# Mutating an antibody Fv against a cell wall-binding repeat-containing protein

Target, a cell wall-binding repeat-containing protein: MRSGIVYIASGENYPDALSASAAAVQEYAPVFLVTKNSIPDATKAVLSSFKPLRIVVLGGPNTISDAVVSEIGQYLRP

Starting Fv, numbered sequentially along each chain: VH: QVQLVQSGAEMKKPGSSVKVSCKASGGSFRIYSIDWVRQAPGQGLEWMGGILPIFDTTKYAEKFQGRLTITADRATNTAYMELSSLRFEDTAIYYCARLDIVGWIPGYIDYWGQGTLVTVSS VL: DIVMTQSPLSLPVTPGEPASISCRSNQSLVLGYDLNLLNWYLQRPGQSPQVLIYFASLRAPGVPDRFSGSGSGTDFTLKISRVEAEDVGVYYCMQSLQYPLTFGPGTKVDIK

The predicted pose of the binder on its target:
């Protein structure tokens, strides 16, 4: 992973997922999809391994809950 | 509870086509790839292809290119595979399977449908 | 295509004893630093496959802790610490590093 940045968007919100994909290409960063209230198990495992330096979450609390955002923050590199 | 329910068994003649449905329930449909894996009688597992419903992006194993079409209907949470120009060696159980995909990384299959037997005979 | 092999292909077992199944790939399955994209499935007689282990060592939800996975790179092992009668079936490894997804040939586990 060249940039150390990961983008996260709701797979239930097409505009956010599409915007994240465009931004991610420009920064050589992956886009991972979540639901409002959950992170898929494979995504957790990949985040745990990669320990990104920065995570960009696209969307507000109505599309990605505060609980999911808080969990996402646990994967950041110390 | 995630469940994948497939359409029933099919008896087909060589040269015809078969379409198998896979209805998903109990979880998010759009962010998981729905993949198709077949198993000929007494044989192992062979991946055929899959679709990621949020973007309608498909992947196909090379041997099925031109004969296999995979689609998804997000309104009904149903994926379909259609295999044309059937041969005797296409006799198999066809499974749909949910792939926990991560970006471009094909994660792992976490749930399987019950399987659909397709028998190709004269 | 990544070619997967398994050994043994047939494994007779006695309930209560340990069992071990090997899976090898012809290419490294490592993504990034330490993520191994190798998965294990059990197909019991007359049933669909079910996931046991994903990413080499992570136990899927609801899978008993007598199942464990290990290995890295090209060489992977599934262990059953104490075999139970319900563990009979065919065990498949599958690589998910790249398309096409490919399975090993399977290891048939039967009671002696």
């Amino acid at each position: 992973m060249r940039s150390g940045i990961v983008y996260i968007a709701s797979g239930e919100n097409y505009p956010d997922a599409l915007s994240a994909s465009a931004a991610a290409v420009q920064e050589y960063a992956p886009v991972f999809l979540v639901t409002k209230n959950s992170i898929p198990d494979a995504t957790k495992a990949v985040l745990s391994s990669f320990k990104p330096l920065r995570i960009v979450v696209l969307g507000g609390p109505n599309t990605i809950s505060d609980a999911v955002v808080s969990e996402i923050g646990q994967y950041l590199r110390p | 509870q995630v469940q994948l329910v497939q359409s029933g068994a099919e008896m087909k003649k060589p040269g015809s086509s078969v379409k198998v449905s896979c209805k998903a329930s109990g979880g998010s449909f759009r962010i998981y790839s729905i993949d198709w894996v077949r198993q000929a009688p007494g044989q192992g597992l062979e991946w055929m292809g899959g679709i990621l419903p949020i973007f309608d992006t498909t992947k196909y194993a090379e041997k099925f290119q031109g004969r296999l079409t995979i689609t998804a209907d997000r309104a009904t949470n149903t994926a379909y595979m259609e295999l044309s120009s059937l041969r005797f060696e296409d006799t198999a159980i066809y499974y749909c399977a949910r792939l926990d995909i991560v970006g471009w990384i094909p994660g792992y299959i976490d749930y399987w449908g019950q399987g659909t037997l397709v028998t190709v005979s004269s | 295509d990544i070619v997967m092999t398994q050994s043994p292909l047939s494994l007779p077992v006695t309930p209560g004893e340990p069992a071990s199944i090997s899976c090898r790939s012809n290419q490294s399955l490592v993504l990034g630093y330490d993520l191994n994209l190798l998965n294990w499935y059990l197909q019991r007689p007359g049933q669909s496959p079910q996931v046991l282990i994903y990413f080499a060592s992570l136990r899927a939800p609801g899978v008993p802790d007598r199942f464990s996975g290990s290995g890295s790179g090209t060489d992977f092992t599934l262990k059953i610490s104490r075999v139970e009668a319900e563990d009979v079936g065919v065990y498949y490894c599958m690589q998910s590093l790249q398309y096409p997804l490919t399975f090993g040939p399977g290891t048939k586990v039967d009671i002696k």

Every structure and binding outcome here came from prediction, and none was measured.

## Candidate 1

The mutations were heavy Pro53Ala, heavy Gly103Pro and light Leu35Lys. Pro53 had grazed target Tyr14, Gly103 had brushed target Val31 and Phe32, and Leu35 had rested on target Val46 and Ser49.

The set was predicted to impair binding severely. No reliable pose emerged. Proline may have constrained CDR-H3, or lysine may have put a charge against nonpolar Val46.

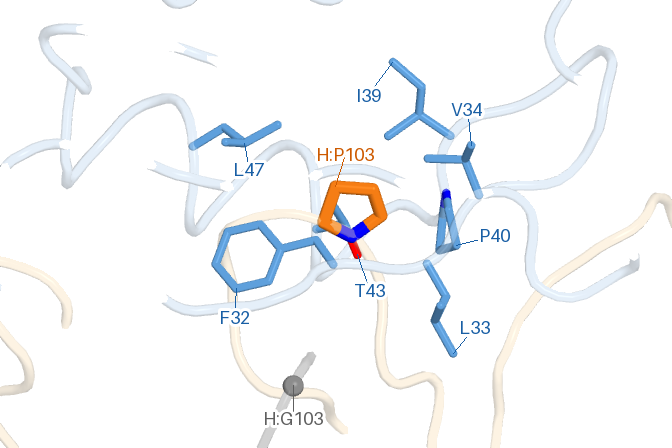
Heavy Gly103Pro, overlaid on the parent's pose near target Phe32, Leu33 and Val34, with the old residue gray, the new one orange and the target blue. The close-ups each come from a single predicted structure, whose polar contacts are dashed; the text follows the consensus of the predictions, so the two can differ.

## Candidate 2

Heavy Gly103Val and Trp104Phe were combined with light Phe55Trp. Beside the glycine, Trp104 had lain against target Pro30, while light Phe55 had covered target Ala42 and Ala45.

These mutations were predicted to impair binding greatly, and the complex could not be placed with confidence. Valine and tryptophan both added bulk where the fit may already have been close.

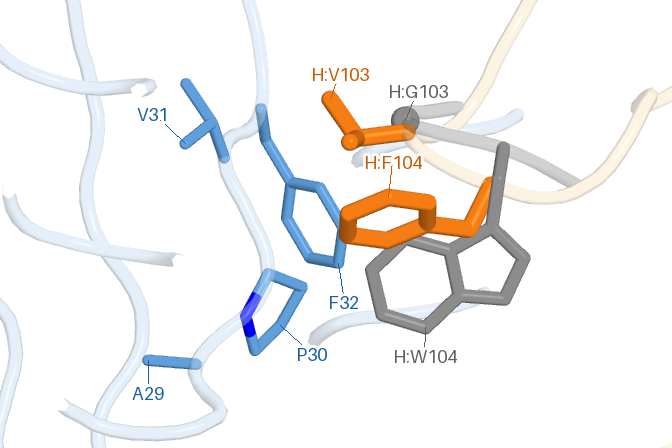
Heavy Trp104Phe and Gly103Val, overlaid on the parent's pose beside target Pro30, Val31 and Phe32.

## Candidate 3

This candidate carried heavy Phe55Asn, light Gly32Lys and light Leu35His. Heavy Phe55 had contacted target Ala17 and Leu18, Gly32 had skimmed target Phe50, and Leu35 had met target Val46 and Ser49.

Binding was predicted to be badly impaired, with no dependable pose. Polar groups replaced two hydrophobic contact residues, which plausibly weakened both patches at once.

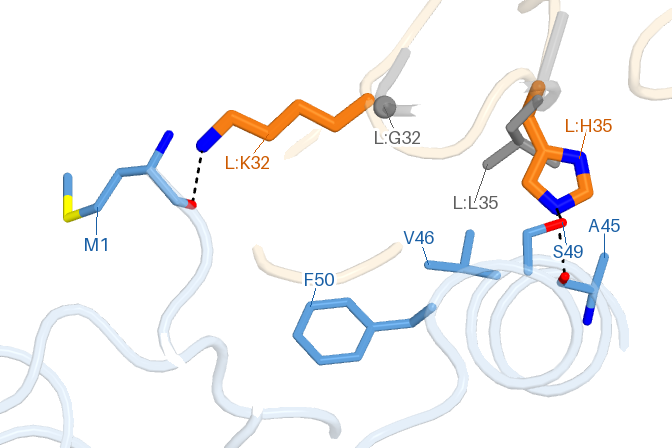
Light Leu35His and Gly32Lys with target Val46, Ser49 and Phe50.

## Candidate 4

Heavy Arg30Glu accompanied light Leu31Tyr and Gly32Trp. Arg30 had only grazed target Gly11. Leu31 had leaned on target Phe50, which Gly32 touched faintly.

The combination was predicted to impair binding. Its pose was uncertain, but two adjacent aromatics may have crowded Phe50. The charge reversal could also have contributed.

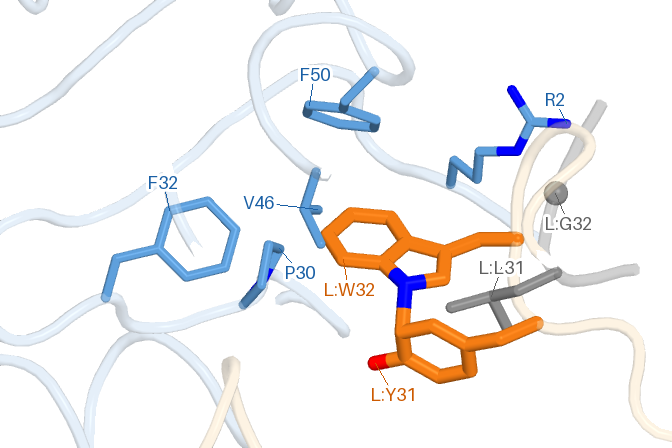
Light Gly32Trp and Leu31Tyr near target Phe32, Val46 and Phe50.

## Candidate 5

Light Val30Leu and Gly32Thr both altered CDR-L1. Val30 had made no lasting target contact, and Gly32 had just reached target Phe50.

The pair was predicted to improve binding and became the parent sequence. Leu30 still had no stable contact, but Thr32 hydrogen-bonded to target Ser49 and packed against Phe50. Threonine's hydroxyl and methyl suit such neighboring polar and aromatic partners, making it the likelier contributor, although it was not tested alone.

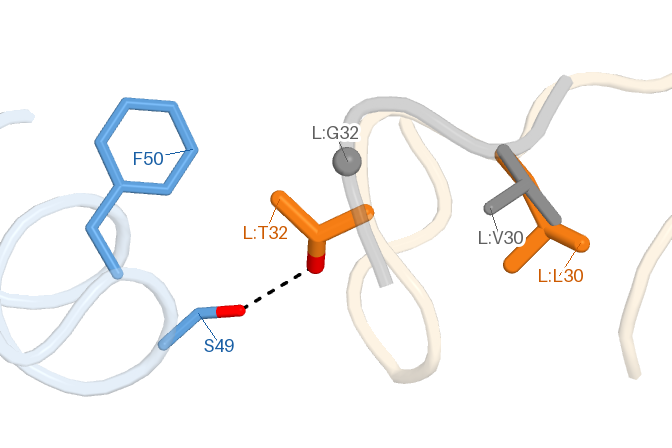
Light Gly32Thr and Val30Leu with target Ser49 and Phe50.

## Candidate 6

Heavy Arg30Met was paired with light Pro61Gly. The old residues had made only glancing contacts, with target Gly11 and Asp41 respectively.

Together they were predicted to improve binding, and both were carried into the parent sequence. Met30 still only grazed Gly11, and Gly61 had no persistent contact, so the contacts did not explain the gain.

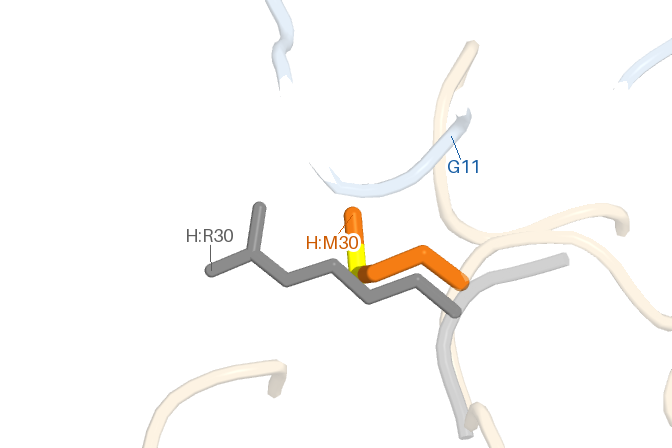
Heavy Arg30Met beside target Gly11.

## Candidate 7

Next came heavy Asp100Phe and light Tyr33Thr. Asp100 had hydrogen-bonded to the backbone of target Asp41 and Ala42 and packed against Ala42. Tyr33 had brushed target Ser49.

The mutations were predicted to impair binding sharply. Phe100 lay against target Pro40 and Ala42 without the hydrogen bonds, and Thr33 lost touch with the target. Light Tyr54 and Phe55 gained contacts, but heavy Ile31, Tyr32 and Val102 lost target Val34, Pro40 and Thr43 respectively. A carboxylate can accept hydrogen bonds from exposed amides at the start of a helix, and a phenyl ring probably could not replace that anchor.

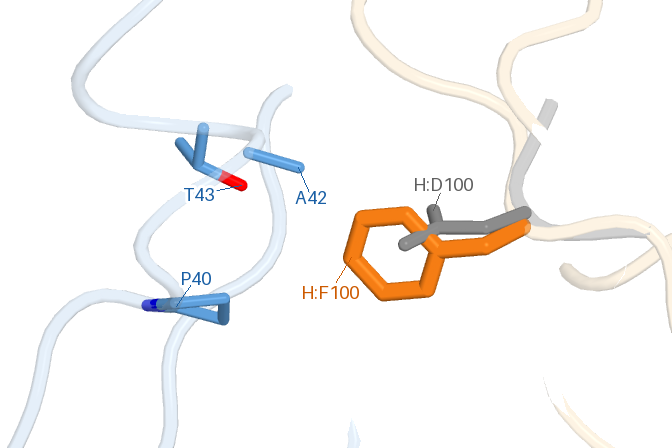
Heavy Asp100Phe near target Pro40, Ala42 and Thr43, with the parent overlaid on the new pose.

## Candidate 8

The light chain received Thr32Gln, Tyr54Asn and Leu58Phe. Thr32 had engaged target Ser49 and Phe50, while framework Tyr54 and CDR-L2 Leu58 had skimmed target Asp41 and Ala45 respectively.

This trio was predicted to impair binding. Gln32 kept the Phe50 contact but not the Ser49 hydrogen bond, Asn54 made no stable contact, and Phe58 only grazed Ala45. Glutamine's longer reach may have carried its polar group past the serine.

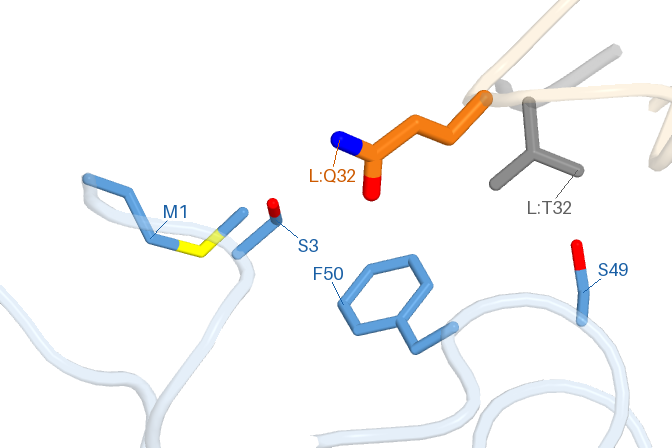
Light Thr32Gln with target Ser49 and Phe50.

## Candidate 9

Heavy Met30Gly and Pro106Arg were introduced. Met30 had lightly touched target Gly11, and Pro106 in CDR-H3 had no consistent target contact.

The pair was predicted to impair binding substantially. Neither position gained a contact, yet the interface shifted. Heavy Gly103 formed a backbone hydrogen bond with target Val31, and heavy Ile105 and light Phe55 gained packing. However, heavy Ile54 lost target Leu33, and heavy Asp100 lost its bond to target Asp41. Removing the proline may have reshaped CDR-H3.

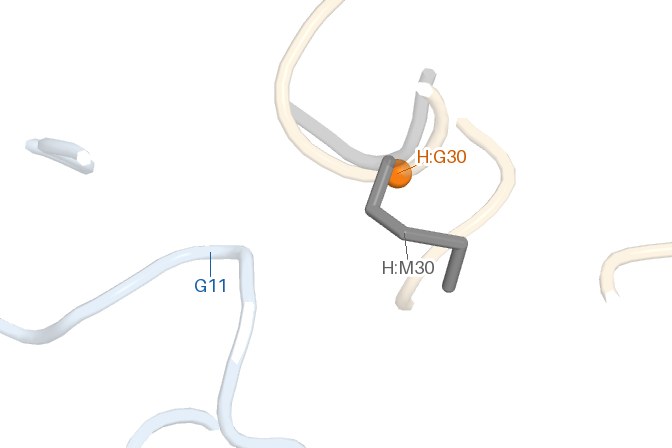
Heavy Met30Gly beside target Gly11.

## Candidate 10

Heavy Ile31Val joined light Tyr33Arg and Phe55Trp. Ile31 had nestled against target Gly11, Leu33 and Val34. Tyr33 had grazed target Ser49, and light Phe55 had covered target Ala42 and Ala45.

A large impairment of binding was predicted, and no trustworthy pose resulted. Valine may have underfilled its hydrophobic site, while tryptophan, as in candidate 2, may have been too large for the alanine surface.

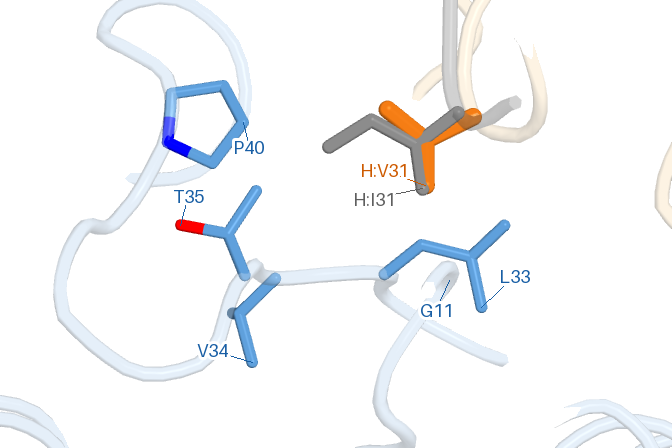
Heavy Ile31Val among target Gly11, Leu33, Val34 and Pro40.

## Candidate 11

The mutations were light Leu35Asn and Tyr54Phe. Leu35 had packed against target Val46 and Ser49, and Tyr54 had just reached target Asp41.

They were predicted to impair binding markedly. Asn35 still touched Val46 and even hydrogen-bonded to Ser49, while Phe54 kept the faint Asp41 contact. The contacts alone did not explain the drop, though burying a polar amide against valine may have cost more than the new bond returned.

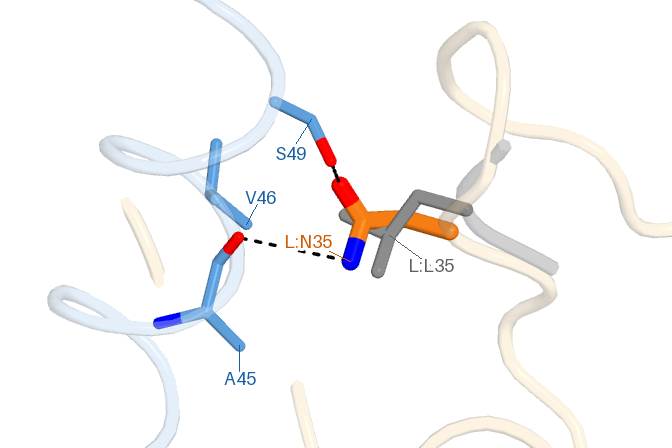
Light Leu35Asn with target Ala45, Val46 and Ser49.

## Candidate 12

Heavy Asp100Met was combined with light Thr32Gly and Tyr33Gly. Asp100 had bonded to the backbone of target Asp41 and Ala42, Thr32 had engaged target Ser49 and Phe50, and Tyr33 had skimmed Ser49.

The candidate was predicted to impair binding severely. Met100 packed only against target Pro40, Gly32 merely brushed Ser49, and Gly33 had no lasting contact. Light Phe55 gained target Val46, but heavy Tyr32 lost Pro40 and light Leu35 lost Ser49. Removing hydrogen bonds at both ends of the target helix was the likely cause.

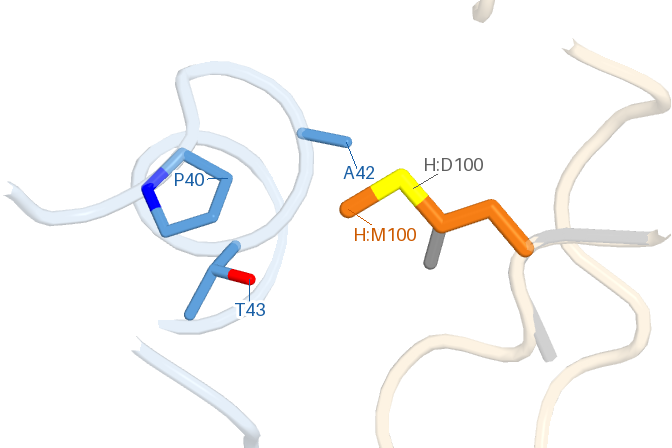
Heavy Asp100Met near target Pro40, Ala42 and Thr43, with the parent overlaid on the new pose.

## Candidate 13

Heavy Gly103Ile came with light Leu35Tyr. The glycine had lain lightly against target Val31 and Phe32, and the leucine had rested on target Val46 and Ser49.

Binding was predicted to be greatly impaired, and the pose was unresolved. Both replacements were larger, so either could have pushed the surfaces apart.

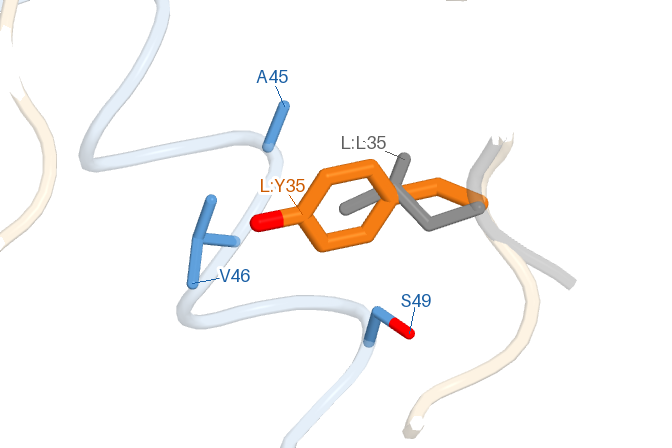
Light Leu35Tyr, overlaid on the parent's pose beside target Ala45, Val46 and Ser49.

## Candidate 14

This candidate contained heavy Tyr32Asn, heavy Ile54Tyr and light Leu35Phe. Tyr32 had contacted target Pro40, Ile54 had sat among target Gly11, Tyr14 and Leu33, and Leu35 had met target Val46 and Ser49.

The set was predicted to impair binding badly, leaving no credible pose. Asparagine removed a ring from against the proline, and the two new aromatics may have fitted poorly where branched aliphatic side chains had sat.

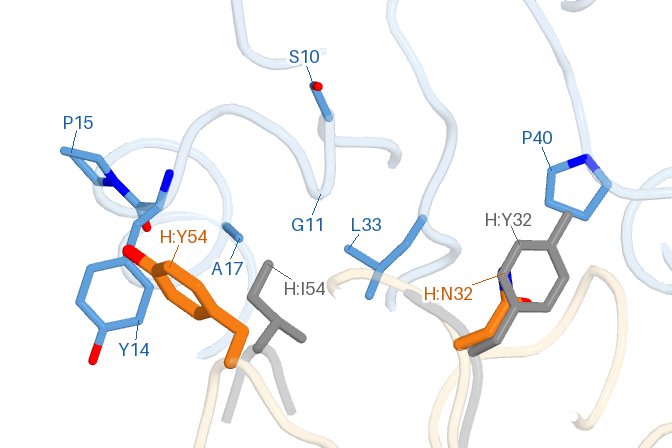
Heavy Ile54Tyr and Tyr32Asn, overlaid on the parent's pose near target Gly11, Tyr14, Leu33 and Pro40.

## Candidate 15

Heavy Met30Gln was paired with heavy Gly103Ile. Met30 had grazed target Gly11, and Gly103 had brushed target Val31 and Phe32.

These were predicted to impair binding strongly, again without a reliable pose. Every Gly103 replacement had now ended this way, suggesting limited room or a backbone shape that needs glycine, although other mutations were always present.

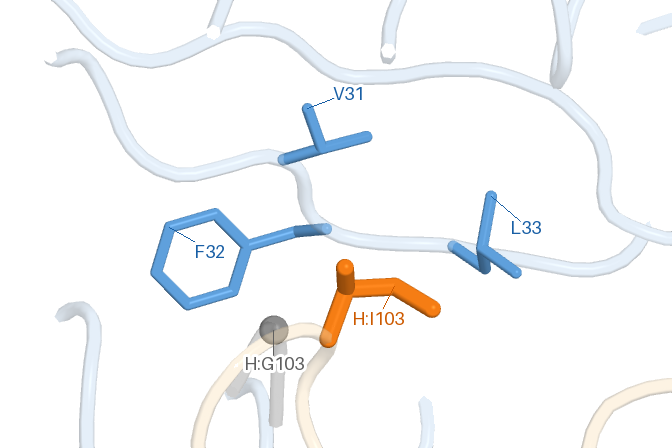
Heavy Gly103Ile beside target Val31, Phe32 and Leu33.

## Candidate 16

The heavy chain received Tyr32Phe, Trp104Met and Tyr108Phe. The old residues had packed against target Pro40, Pro30 and Ala42 respectively.

The trio was predicted to improve binding and became the parent sequence. Phe32 retained Pro40, Phe108 contacted target Asp41 as well as Ala42, and heavy Ile31 gained Pro40. Met104 had no stable contact, so packing on Pro30 appeared dispensable. Dropping the two hydroxyls may have let the rings settle closer, but no mutation was isolated.

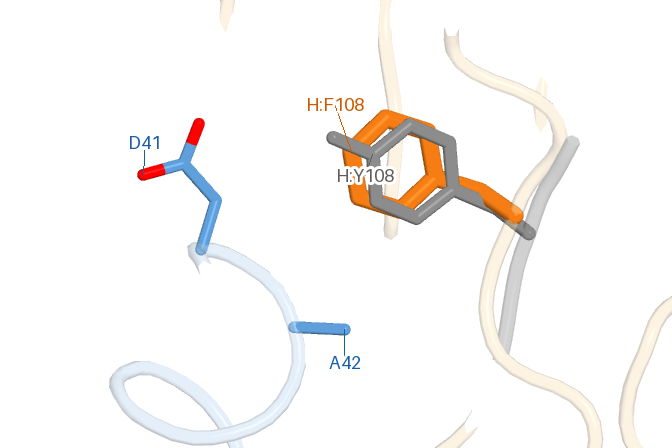
Heavy Tyr108Phe with target Asp41 and Ala42.

## The resulting design

Candidate 16 was the best overall and was predicted to improve binding greatly over the start, with a confidently modelled interface. It carried heavy Arg30Met, Tyr32Phe, Trp104Met and Tyr108Phe, plus light Val30Leu, Gly32Thr and Pro61Gly.

Its sequence: VH: QVQLVQSGAEMKKPGSSVKVSCKASGGSFMIFSIDWVRQAPGQGLEWMGGILPIFDTTKYAEKFQGRLTITADRATNTAYMELSSLRFEDTAIYYCARLDIVGMIPGFIDYWGQGTLVTVSS VL: DIVMTQSPLSLPVTPGEPASISCRSNQSLLLTYDLNLLNWYLQRPGQSPQVLIYFASLRAGGVPDRFSGSGSGTDFTLKISRVEAEDVGVYYCMQSLQYPLTFGPGTKVDIK

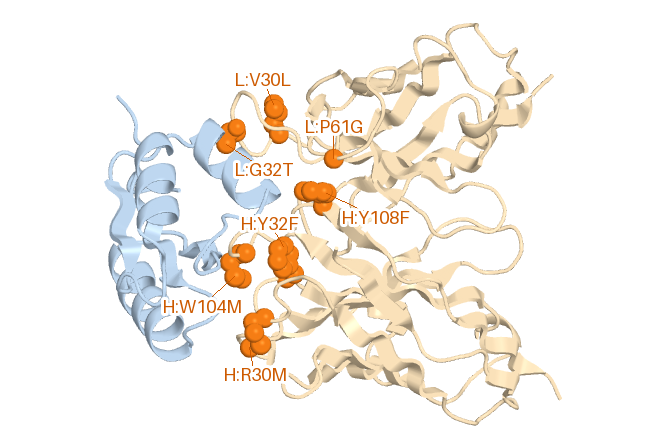
The whole final complex, with the target pale blue, the binder pale orange and side chains that differ from the start as orange spheres.

## What the predictions favored

The predictions favored hydrophobic packing held by a few hydrogen bonds. Heavy Ile31 and Ile54 supplied branched side chains around target Gly11 and Leu33, heavy Phe55 covered target Tyr14 and Ala17, and heavy Phe32 put a ring against target Pro40.

At the start of the target helix running from Asp41 to Phe50, the predictions favored heavy Asp100 as a backbone hydrogen-bond acceptor, with heavy Phe108 alongside. Heavy Val102, light Leu35 and light Phe55 provided nonpolar cover across target Ala42, Ala45 and Val46. At the far end, light Leu31 and Thr32 packed against target Phe50, while compact polar light Thr32 and Asp34 bonded to target Ser49.

The predictions disfavored candidates that replaced heavy Gly103, Asp100 or Pro106, put polar or aromatic residues at light 35, enlarged light Phe55, or removed light Tyr33. Because mutations always came in groups, these cautions remained inferences. The favored designs kept the aliphatic core and the aspartate anchor, and refined the contacts around them.